Reshaping an antibody against a Corynebacterium XRE regulator

The starting design was an antibody Fv whose heavy-chain loops did most of the work against an XRE family transcriptional regulator from Corynebacterium. All structures and effects on binding here are a model's predictions, and none was measured.

Target: MTVNEKRGGDSVSYAVKVKREQMNELRRLTRKNETEMAKTIGVSRGTYRRAMEGENVSAAFIAGASLGFQVPFDSLFYTVETATKQAA

Starting design: VH: QVQLVQSGGGLVQPGGSLRVSCAASGFTSSDYYMDWVRQAPGKGFEWVGRSLPKLLGFTTEYAASVRGRFTISRHTSEDLLYLELNTVKTEDTAVYFCARIDIGSSDSGRVVIALDIWGQGTMVTVSS VL: DIQMTQSPSSVSASVGDRVIITCRASQGINYNLAWYQQKPGRAPRLLIYDASTLQSGVPSRFSGRGSGTEFTLTINSLQPEDFATYYCQQSLSYSTTFGGGTKVEIK

The predicted pose of the binder on its target:
């Protein structure tokens, strides 16, 4: 999920990433493998794996994890500022 | 032996405050979702709030009826759970239970939110 | 909030009877339902979670069925220790809610 914001003359993008340590703790506590974690979230195993490798996650991923584990956003996710250069 | 032992409670006037405590024995409560649930005399149950495990920041959530007035917290020793009741009202009169959720208990692959271990309950009476 | 309606509110039964308790949700909750037993002055005991899965240590005379909006708890061959109040709980929503209870009394 990416959120865009303007500041001065530059465009600033925000993205959401998984807190890997916390997601791995949930996997341990739930006794799930990666396929089962992905199913709980409602994504493919490949999408789950890429998120755990640091790829940005979608709104659907965020909602699926938050509802599936009954946790708030900040328990499993963090936002990053992605510097977006002004288009030439 | 896995158990939750509660203490505190008692009589408090409207607008007052008190604290109920919940001590875990036989397991590390900081690894579990922990709930507070209350039961008014002669009535059913009402969920009060939840505290998440330590590695999830002990993040808390509350029922709308108590949000802003009640606070759930954990002791740094990881085996104590507290409920602080502030600005209490007569409708807060109830037996307060702490309870554990083991989110890894399902065979279905879905996360289960069920209260598998309950404390013995602590009576809180709000009366002028 | 998801409302949970239990019926009956009470039932008189004898040892050996089959008792059926019904819980109805105001919207679909899939299998996110648990059943609890509570005796007077005591904390509740989890009987069934995930609609039909018996909690460890619960006698097999207890069973649960249902999905969506309609759920039942069945006690086959009621025993003296089963006289209690029974509650259902939905956990689909973050604001978990309970049914009003069903008191099982000695006839």
């Amino acid at each position: 999920m990416t959120v865009n914001e303007k500041r001065g003359g530059d465009s600033v993008s925000y993205a959401v990433k998984v807190k890997r340590e916390q997601m791995n703790e949930l996997r341990r506590l739930t006794r799930k493998n990666e396929t089962e974690m992905a199913k709980t979230i409602g994504v493919s195993r490949g999408t789950y794996r890429r998120a755990m490798e640091g790829e940005n996650v979608s709104a659907a991923f965020i909602a699926g994890a938050s509802l599936g584990f009954q946790v708030p956003f900040d328990s499993l996710f963090y936002t990053v500022e992605t510097a977006t250069k002004q288009a030439a | 032996q896995v158990q939750l032992v509660q203490s505190g409670g008692g009589l408090v006037q409207p607008g007052g405050s008190l604290r109920v405590s919940c001590a875990a024995s036989g397991f590390t409560s900081s690894d579990y979702y922990m709930d507070w649930v209350r039961q008014a005399p002669g009535k059913g149950f009402e969920w009060v709030g939840r505290s998440l495990p330590k590695l999830l920041g002990f993040t808390t959530e509350y029922a709308a009826s108590v949000r802003g007035r009640f606070t759930i917290s954990r002791h740094t020793s990881e085996d104590l759970l507290y409920l602080e009741l502030n600005t209490v009202k007569t409708e807060d009169t109830a037996v307060y239970f702490c309870a554990r959720i083991d989110i890894g208990s399902s065979d279905s692959g879905r996360v289960v939110i069920a209260l598998d271990i309950w404390g013995q309950g602590t009576m809180v009476t709000v009366s002028s | 909030d998801i409302q949970m309606t239990q019926s009956p509110s009470s039932v008189s039964a004898s040892v050996g009877d089959r008792v059926i308790i019904t819980c109805r949700a105001s919207q679909g909750i899939n299998y996110n339902l648990a059943w609890y037993q509570q005796k007077p002055g005591r904390a509740p005991r989890l009987l069934i979670y995930d609609a039909s899965t018996l909690q460890s240590g619960v006698p097999s005379r207890f069973s649960g069925r249902g999905s969506g909006t309609e759920f039942t708890l069945t006690i086959n061959s009621l025993q003296p220790e089963d006289f209690a109040t029974y509650y259902c709980q939905q956990s689909l929503s973050y604001s978990t809610t309970f049914g009003g209870g069903t008191k099982v009394e000695i006839k």

H: and L: mark the antibody's heavy and light chains, each numbered sequentially. CDR-H2 lay along the target helix running from Gln22 to Thr30, and CDR-H3 reached over the target's Arg31 and Lys32 to Thr40. The target loop of Gln70, Val71 and Pro72 met both chains, with CDR-L3 gathered around Gln70.

Variant 1. Our calculations indicated that H:Ser105 to Asp strongly disfavored complex formation. This CDR-H3 serine had only grazed target Arg31, and an acid would seem a natural partner for arginine. But the model could no longer place the antibody with confidence, leaving no reliable contacts to explain the result.

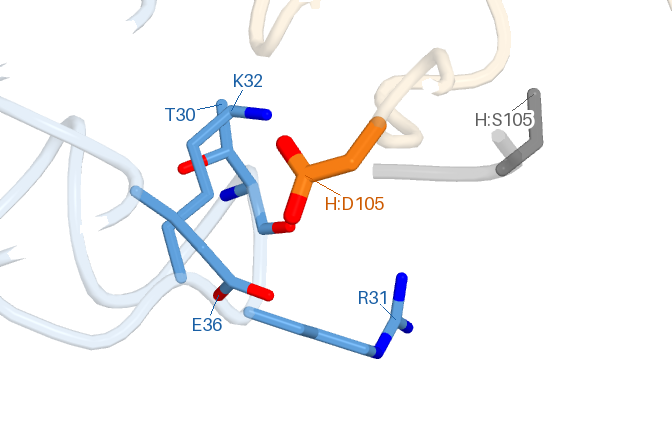
H:Ser105 to Asp, overlaid on the earlier pose near target Thr30, Arg31, Lys32 and Glu36, with the old side chain gray, the new one orange and the target blue. Only one of the repeated predictions is pictured each time, with dashes for its possible hydrogen bonds; the text goes by what most predictions agree on, which may be fewer bonds.

Variant 2. Owing to H:Ile113 to Tyr, L:Ser93 to Arg and L:Tyr94 to Arg, the predicted complex weakened. In CDR-H3, the tyrosine kept isoleucine's packing on target Gln70, and also leaned on Phe69 and hydrogen-bonded to its backbone. In CDR-L3, L:Arg94 extended tyrosine's contact with target Gln70 to Val71, while position 93 remained peripheral. These added contacts did not explain the decline.

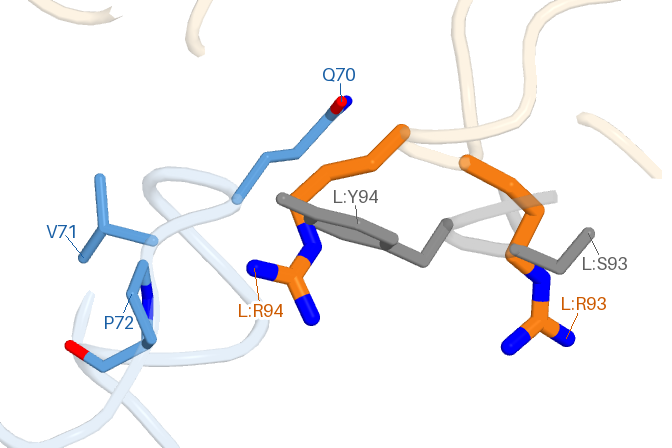
L:Tyr94 to Arg and L:Ser93 to Arg beside target Gln70, Val71 and Pro72.

Variant 3. If I had to sum up the prediction for H:Asp102 to Phe, H:Ile103 to Lys and L:Ser91 to Tyr in a word, it'd be worse. In CDR-H3, position 102 lost its faint contact with target Arg31, and the lysine gave up isoleucine's packing on target Thr30, merely brushing Leu29. L:Tyr91 kept the backbone hydrogen bond to target Gln70. Putting a charge in place of nonpolar packing may have hurt, though no replacement was tested alone.

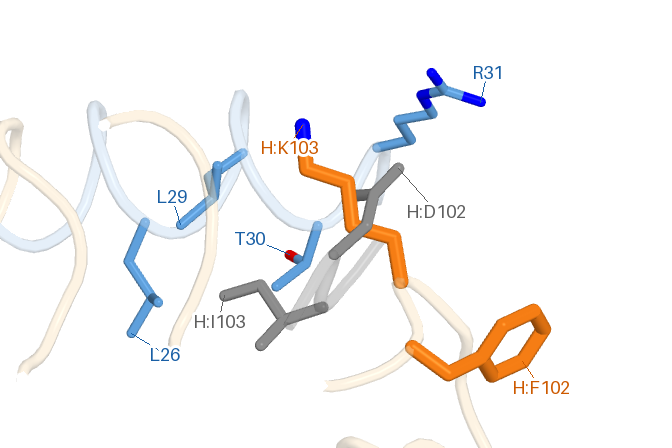
H:Ile103 to Lys and H:Asp102 to Phe near target Leu26, Leu29, Thr30 and Arg31.

Variant 4. The calculations indicated that H:Tyr33 to Phe with H:Ser105 to Asp greatly disfavored the complex. The CDR-H1 tyrosine had rested on target Val71 and hydrogen-bonded to the backbone of Phe69, a bond phenylalanine cannot make. No trustworthy pose emerged, however, and since the aspartate had done that alone, this said little about the phenylalanine.

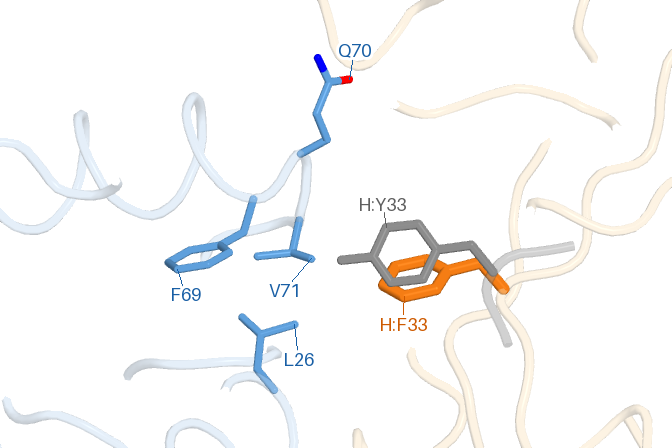
H:Tyr33 to Phe with target Leu26, Phe69, Gln70 and Val71.

Variant 5. With H:Tyr33 to Phe, H:Gly104 to Val and H:Gly109 to Asn, the modelled complex weakened. The phenylalanine stayed on target Val71. Both CDR-H3 glycines had made backbone hydrogen bonds, 104 to target Arg31 and 109 to target Lys32 and Thr40. The valine now only skimmed Arg31, and the asparagine lay against target Lys39. Neighboring residues picked up bonds to Arg31 and Lys32, but glycine's flexibility may have given the loop a better fit.

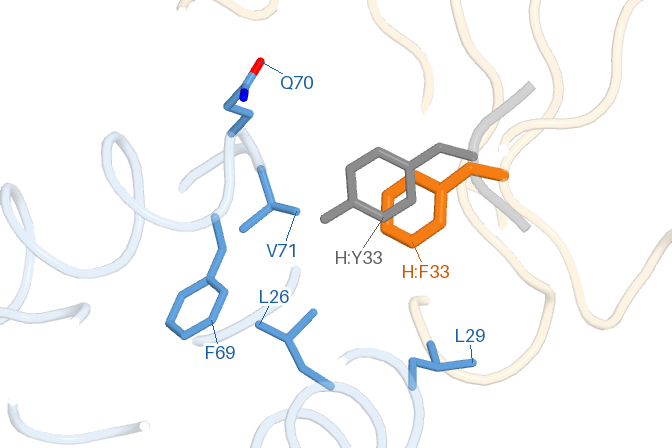
H:Tyr33 to Phe among target Leu26, Leu29, Phe69, Gln70 and Val71.

Variant 6. My one-word forecast for H:Tyr33 to Phe alone would be better. The ring still sat on target Val71, without the hydrogen bond to Phe69. Elsewhere, H:Leu56 gained a backbone bond to target Gln22 and H:Ser105 bonded to the backbone of target Thr30, while H:Gly109 let go of target Thr40. A plain ring perhaps suited this largely nonpolar patch. The result also pointed to the other replacements as the trouble in variants 4 and 5. This became the working design.

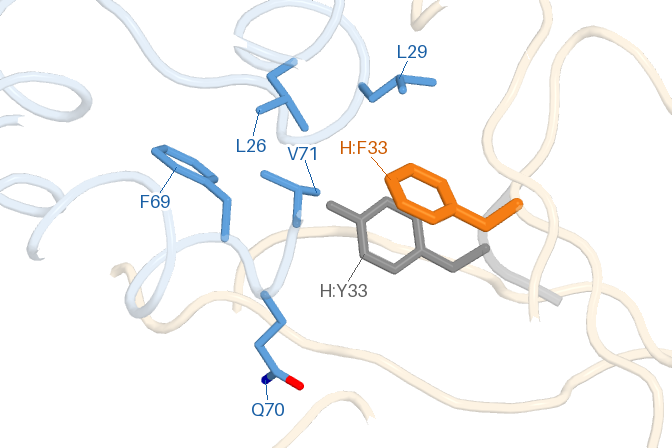
H:Tyr33 to Phe with target Leu26, Leu29, Phe69, Gln70 and Val71.

Variant 7. Our calculations indicated that L:Leu92 to Ser, L:Ser93 to Arg and L:Tyr94 to Arg favored complex formation. In the working design, all three positions had only brushed target Gln70. That remained true of 92 and 93, but L:Arg94 lay along target Gln70 and Val71 and hydrogen-bonded to the Val71 backbone. Arginine's length and hydrogen-bond donors suit an exposed loop backbone, and this bond had been absent in variant 2. It was a plausible contributor, though not isolated. All three replacements were carried forward.

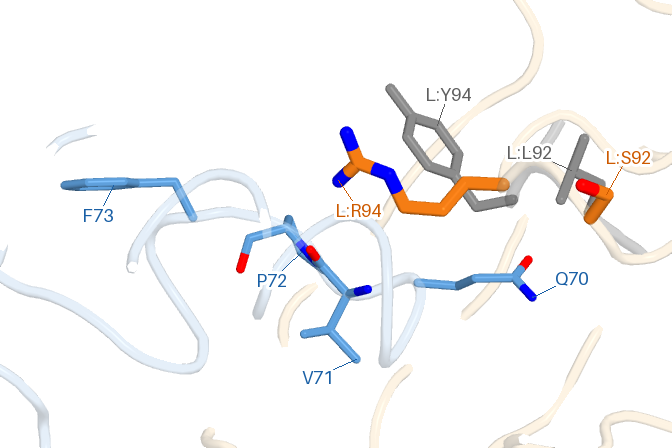
L:Tyr94 to Arg and L:Leu92 to Ser beside target Gln70, Val71, Pro72 and Phe73.

Variant 8. Owing to H:Pro53 to Phe, H:Ser105 to Thr and L:Arg93 to Gln, the predicted complex weakened sharply. Proline had scarcely reached target Leu29, whereas phenylalanine pressed on both Leu26 and Leu29. H:Thr105 kept serine's hydrogen bond to target Lys32 but lost the one to Thr30, and L:Gln93 stayed marginal. H:Thr59 and H:Glu61 came off target Pro72, and H:Asp31 drew close to the like-charged target Glu25. The bulky ring may have shifted CDR-H2 and the surrounding fit.

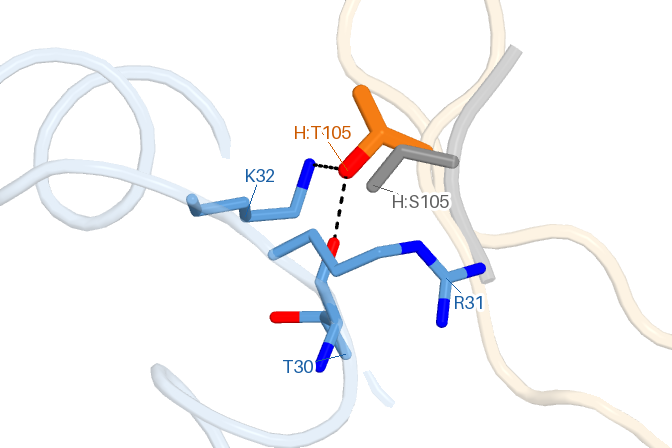
H:Ser105 to Thr near target Thr30, Arg31 and Lys32.

Variant 9. In short, H:Leu52 to Met with L:Arg94 to Tyr was predicted to be far worse. Methionine in CDR-H2 covered target Val71 and Pro72 as leucine had. The restored tyrosine touched only target Gln70, giving up both the packing and the backbone bond at Val71. That fitted a useful role for L:Arg94, although methionine could have shared the blame.

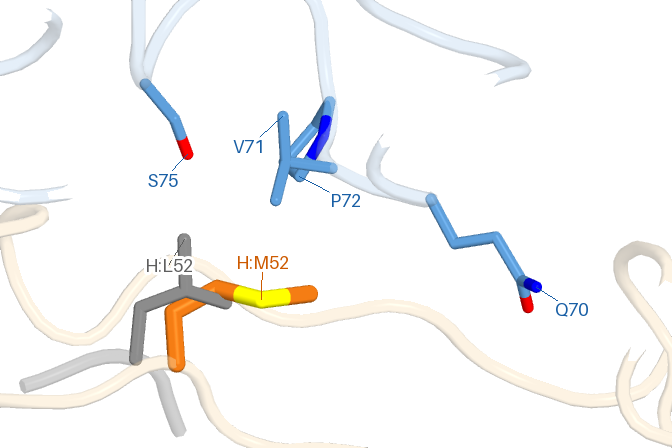
H:Leu52 to Met with target Gln70, Val71, Pro72 and Ser75.

Variant 10. The calculations indicated that H:Ser105 to Phe with L:Ser92 to Tyr heavily disfavored the complex. The phenylalanine traded serine's hydrogen bonds to target Thr30 and Lys32 for packing on Thr30, which H:Ile103 then lost. L:Tyr92, like the serine before it, hardly touched target Gln70. A large nonpolar ring at 105 probably fitted this polar corner poorly.

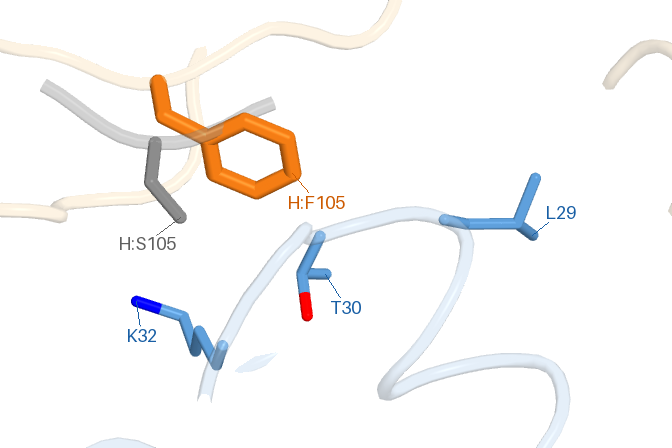
H:Ser105 to Phe near target Leu29, Thr30 and Lys32.

Variant 11. With H:Leu55 to Lys, H:Ser105 to Thr and L:Ser91 to Asn, the modelled complex held about as before. The CDR-H2 lysine rested on target Glu25 as leucine had, without forming a salt bridge. Threonine kept both of serine's hydrogen bonds and added packing on target Lys32, suggesting it was not the main problem in variant 8. L:Asn91 retained the bond to target Gln70, which needed only backbone atoms. The working design stayed unchanged.

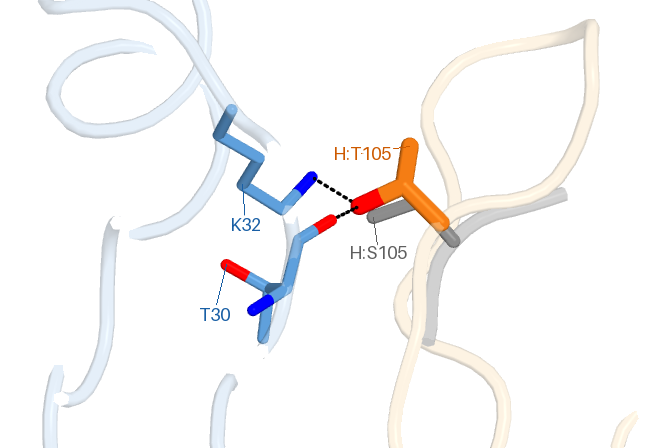
H:Ser105 to Thr beside target Thr30 and Lys32.

Variant 12. Summed up in a word, the prediction for H:Ser105 to Asp with H:Ile113 to Tyr was better. Aspartate exchanged serine's hydrogen bonds for a salt bridge with target Arg31, and H:Ile103 and H:Gly104 gained backbone bonds to that same arginine. The tyrosine kept the packing on target Gln70 and bonded to the Phe69 backbone, the contact H:Tyr33 once supplied. Both replacements had appeared in losing variants, so their value apparently depended on each other or on the changes made since. Both joined the working design.

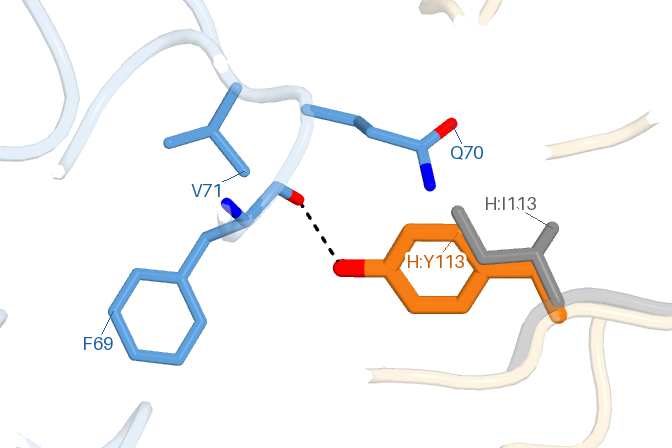
H:Ile113 to Tyr with target Phe69, Gln70 and Val71.

Variant 13. Our calculations indicated that H:Leu56 to Phe, H:Ser108 to Tyr and H:Tyr113 to His strongly disfavored complex formation. Leucine had lain against target Gln22, Glu25 and Leu26; phenylalanine kept Leu26 but turned toward Val71, Ser75 and Leu76. In CDR-H3, serine had packed on target Glu36 and bonded to Lys32 and Lys39, whereas tyrosine only skimmed Glu36 and Lys39. Histidine preserved the contacts at 113 and added a bond to target Gln70, leaving the two enlarged side chains as likelier culprits.

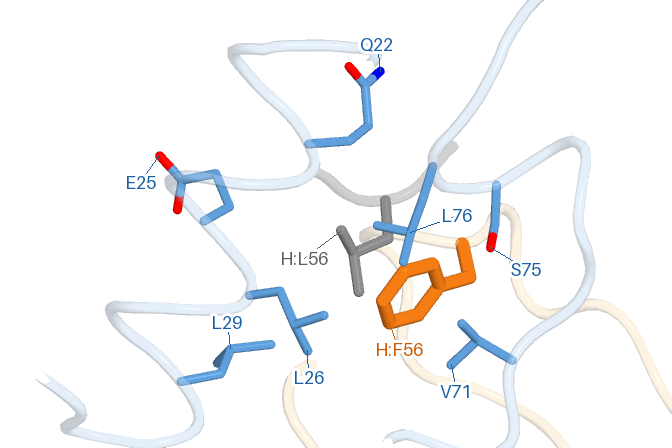
H:Leu56 to Phe among target Gln22, Glu25, Leu26, Val71, Ser75 and Leu76.

Variant 14. After H:Leu55 to Lys and L:Tyr31 to Asn, the predicted complex was essentially as stable as before. Lysine again lay on target Glu25 without a salt bridge, and the CDR-L1 position made no lasting contact with either side chain. Backbone bonds from H:Leu56 to target Gln22 and from H:Gly104 to target Arg31 disappeared at little apparent cost. Neither replacement was kept.

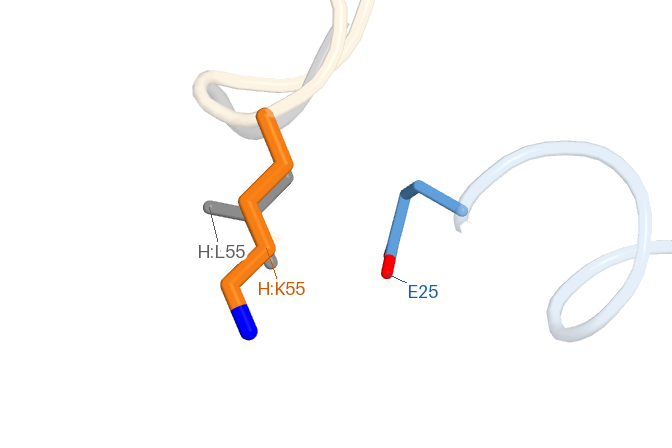
H:Leu55 to Lys beside target Glu25.

Variant 15. If I had to sum up the forecast for H:Val112 to Gln, it'd be much worse. Neither side chain made steady contact with the target. H:Leu56 lost its packing on target Leu26, and the same two backbone bonds vanished as in variant 14, so those bonds alone hardly explained the drop. Valine, branched and nonpolar, may have supported CDR-H3's shape from within.

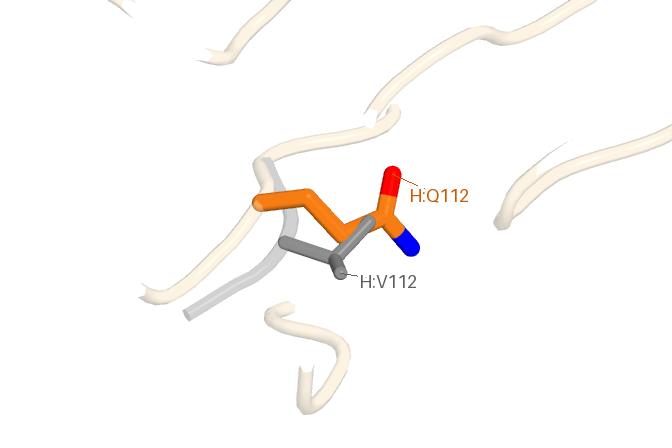
H:Val112 to Gln, with no target residue close enough to be drawn.

The best design overall was variant 12, which carried H:Phe33, H:Asp105, H:Tyr113, L:Ser92, L:Arg93 and L:Arg94. It was predicted to bind far better than the start, with a confidently modelled interface.

Final design: VH: QVQLVQSGGGLVQPGGSLRVSCAASGFTSSDYFMDWVRQAPGKGFEWVGRSLPKLLGFTTEYAASVRGRFTISRHTSEDLLYLELNTVKTEDTAVYFCARIDIGDSDSGRVVYALDIWGQGTMVTVSS VL: DIQMTQSPSSVSASVGDRVIITCRASQGINYNLAWYQQKPGRAPRLLIYDASTLQSGVPSRFSGRGSGTEFTLTINSLQPEDFATYYCQQSSRRSTTFGGGTKVEIK

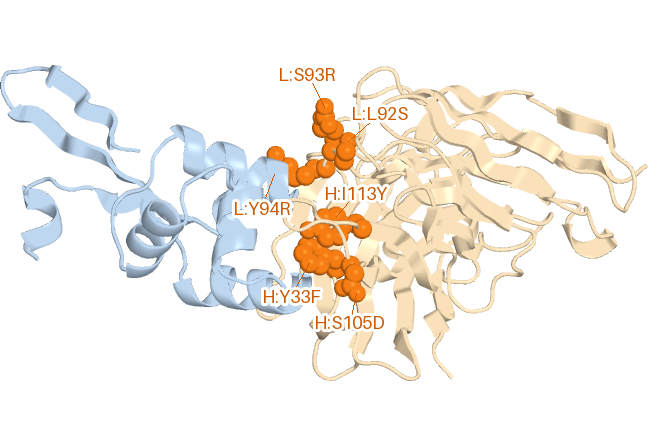
The whole final complex, with the target pale blue, the antibody pale orange and the side chains that differ from the start as orange spheres.

For this target, the predictions favor nonpolar cover for Val71 and Pro72, from H:Phe33 and H:Leu52, and moderately sized aliphatic side chains along the Gln22 to Thr30 helix, from H:Leu56 and H:Ile103. The target backbone at Phe69 and Val71 suits long hydrogen-bond donors such as H:Tyr113 and L:Arg94. Around target Arg31, Lys32 and Lys39, the model prefers a CDR-H3 with glycines at 104 and 109 and small polar residues at 105 and 108. Aspartate at 105 can pair with Arg31, but was favored only alongside the other retained replacements.

H:55 and L:91 appear more forgiving. The predictions argue against glutamine at H:112 and, less firmly because these came in combinations, against lysine at H:103 and bulky rings at H:53, H:56, H:105 and H:108.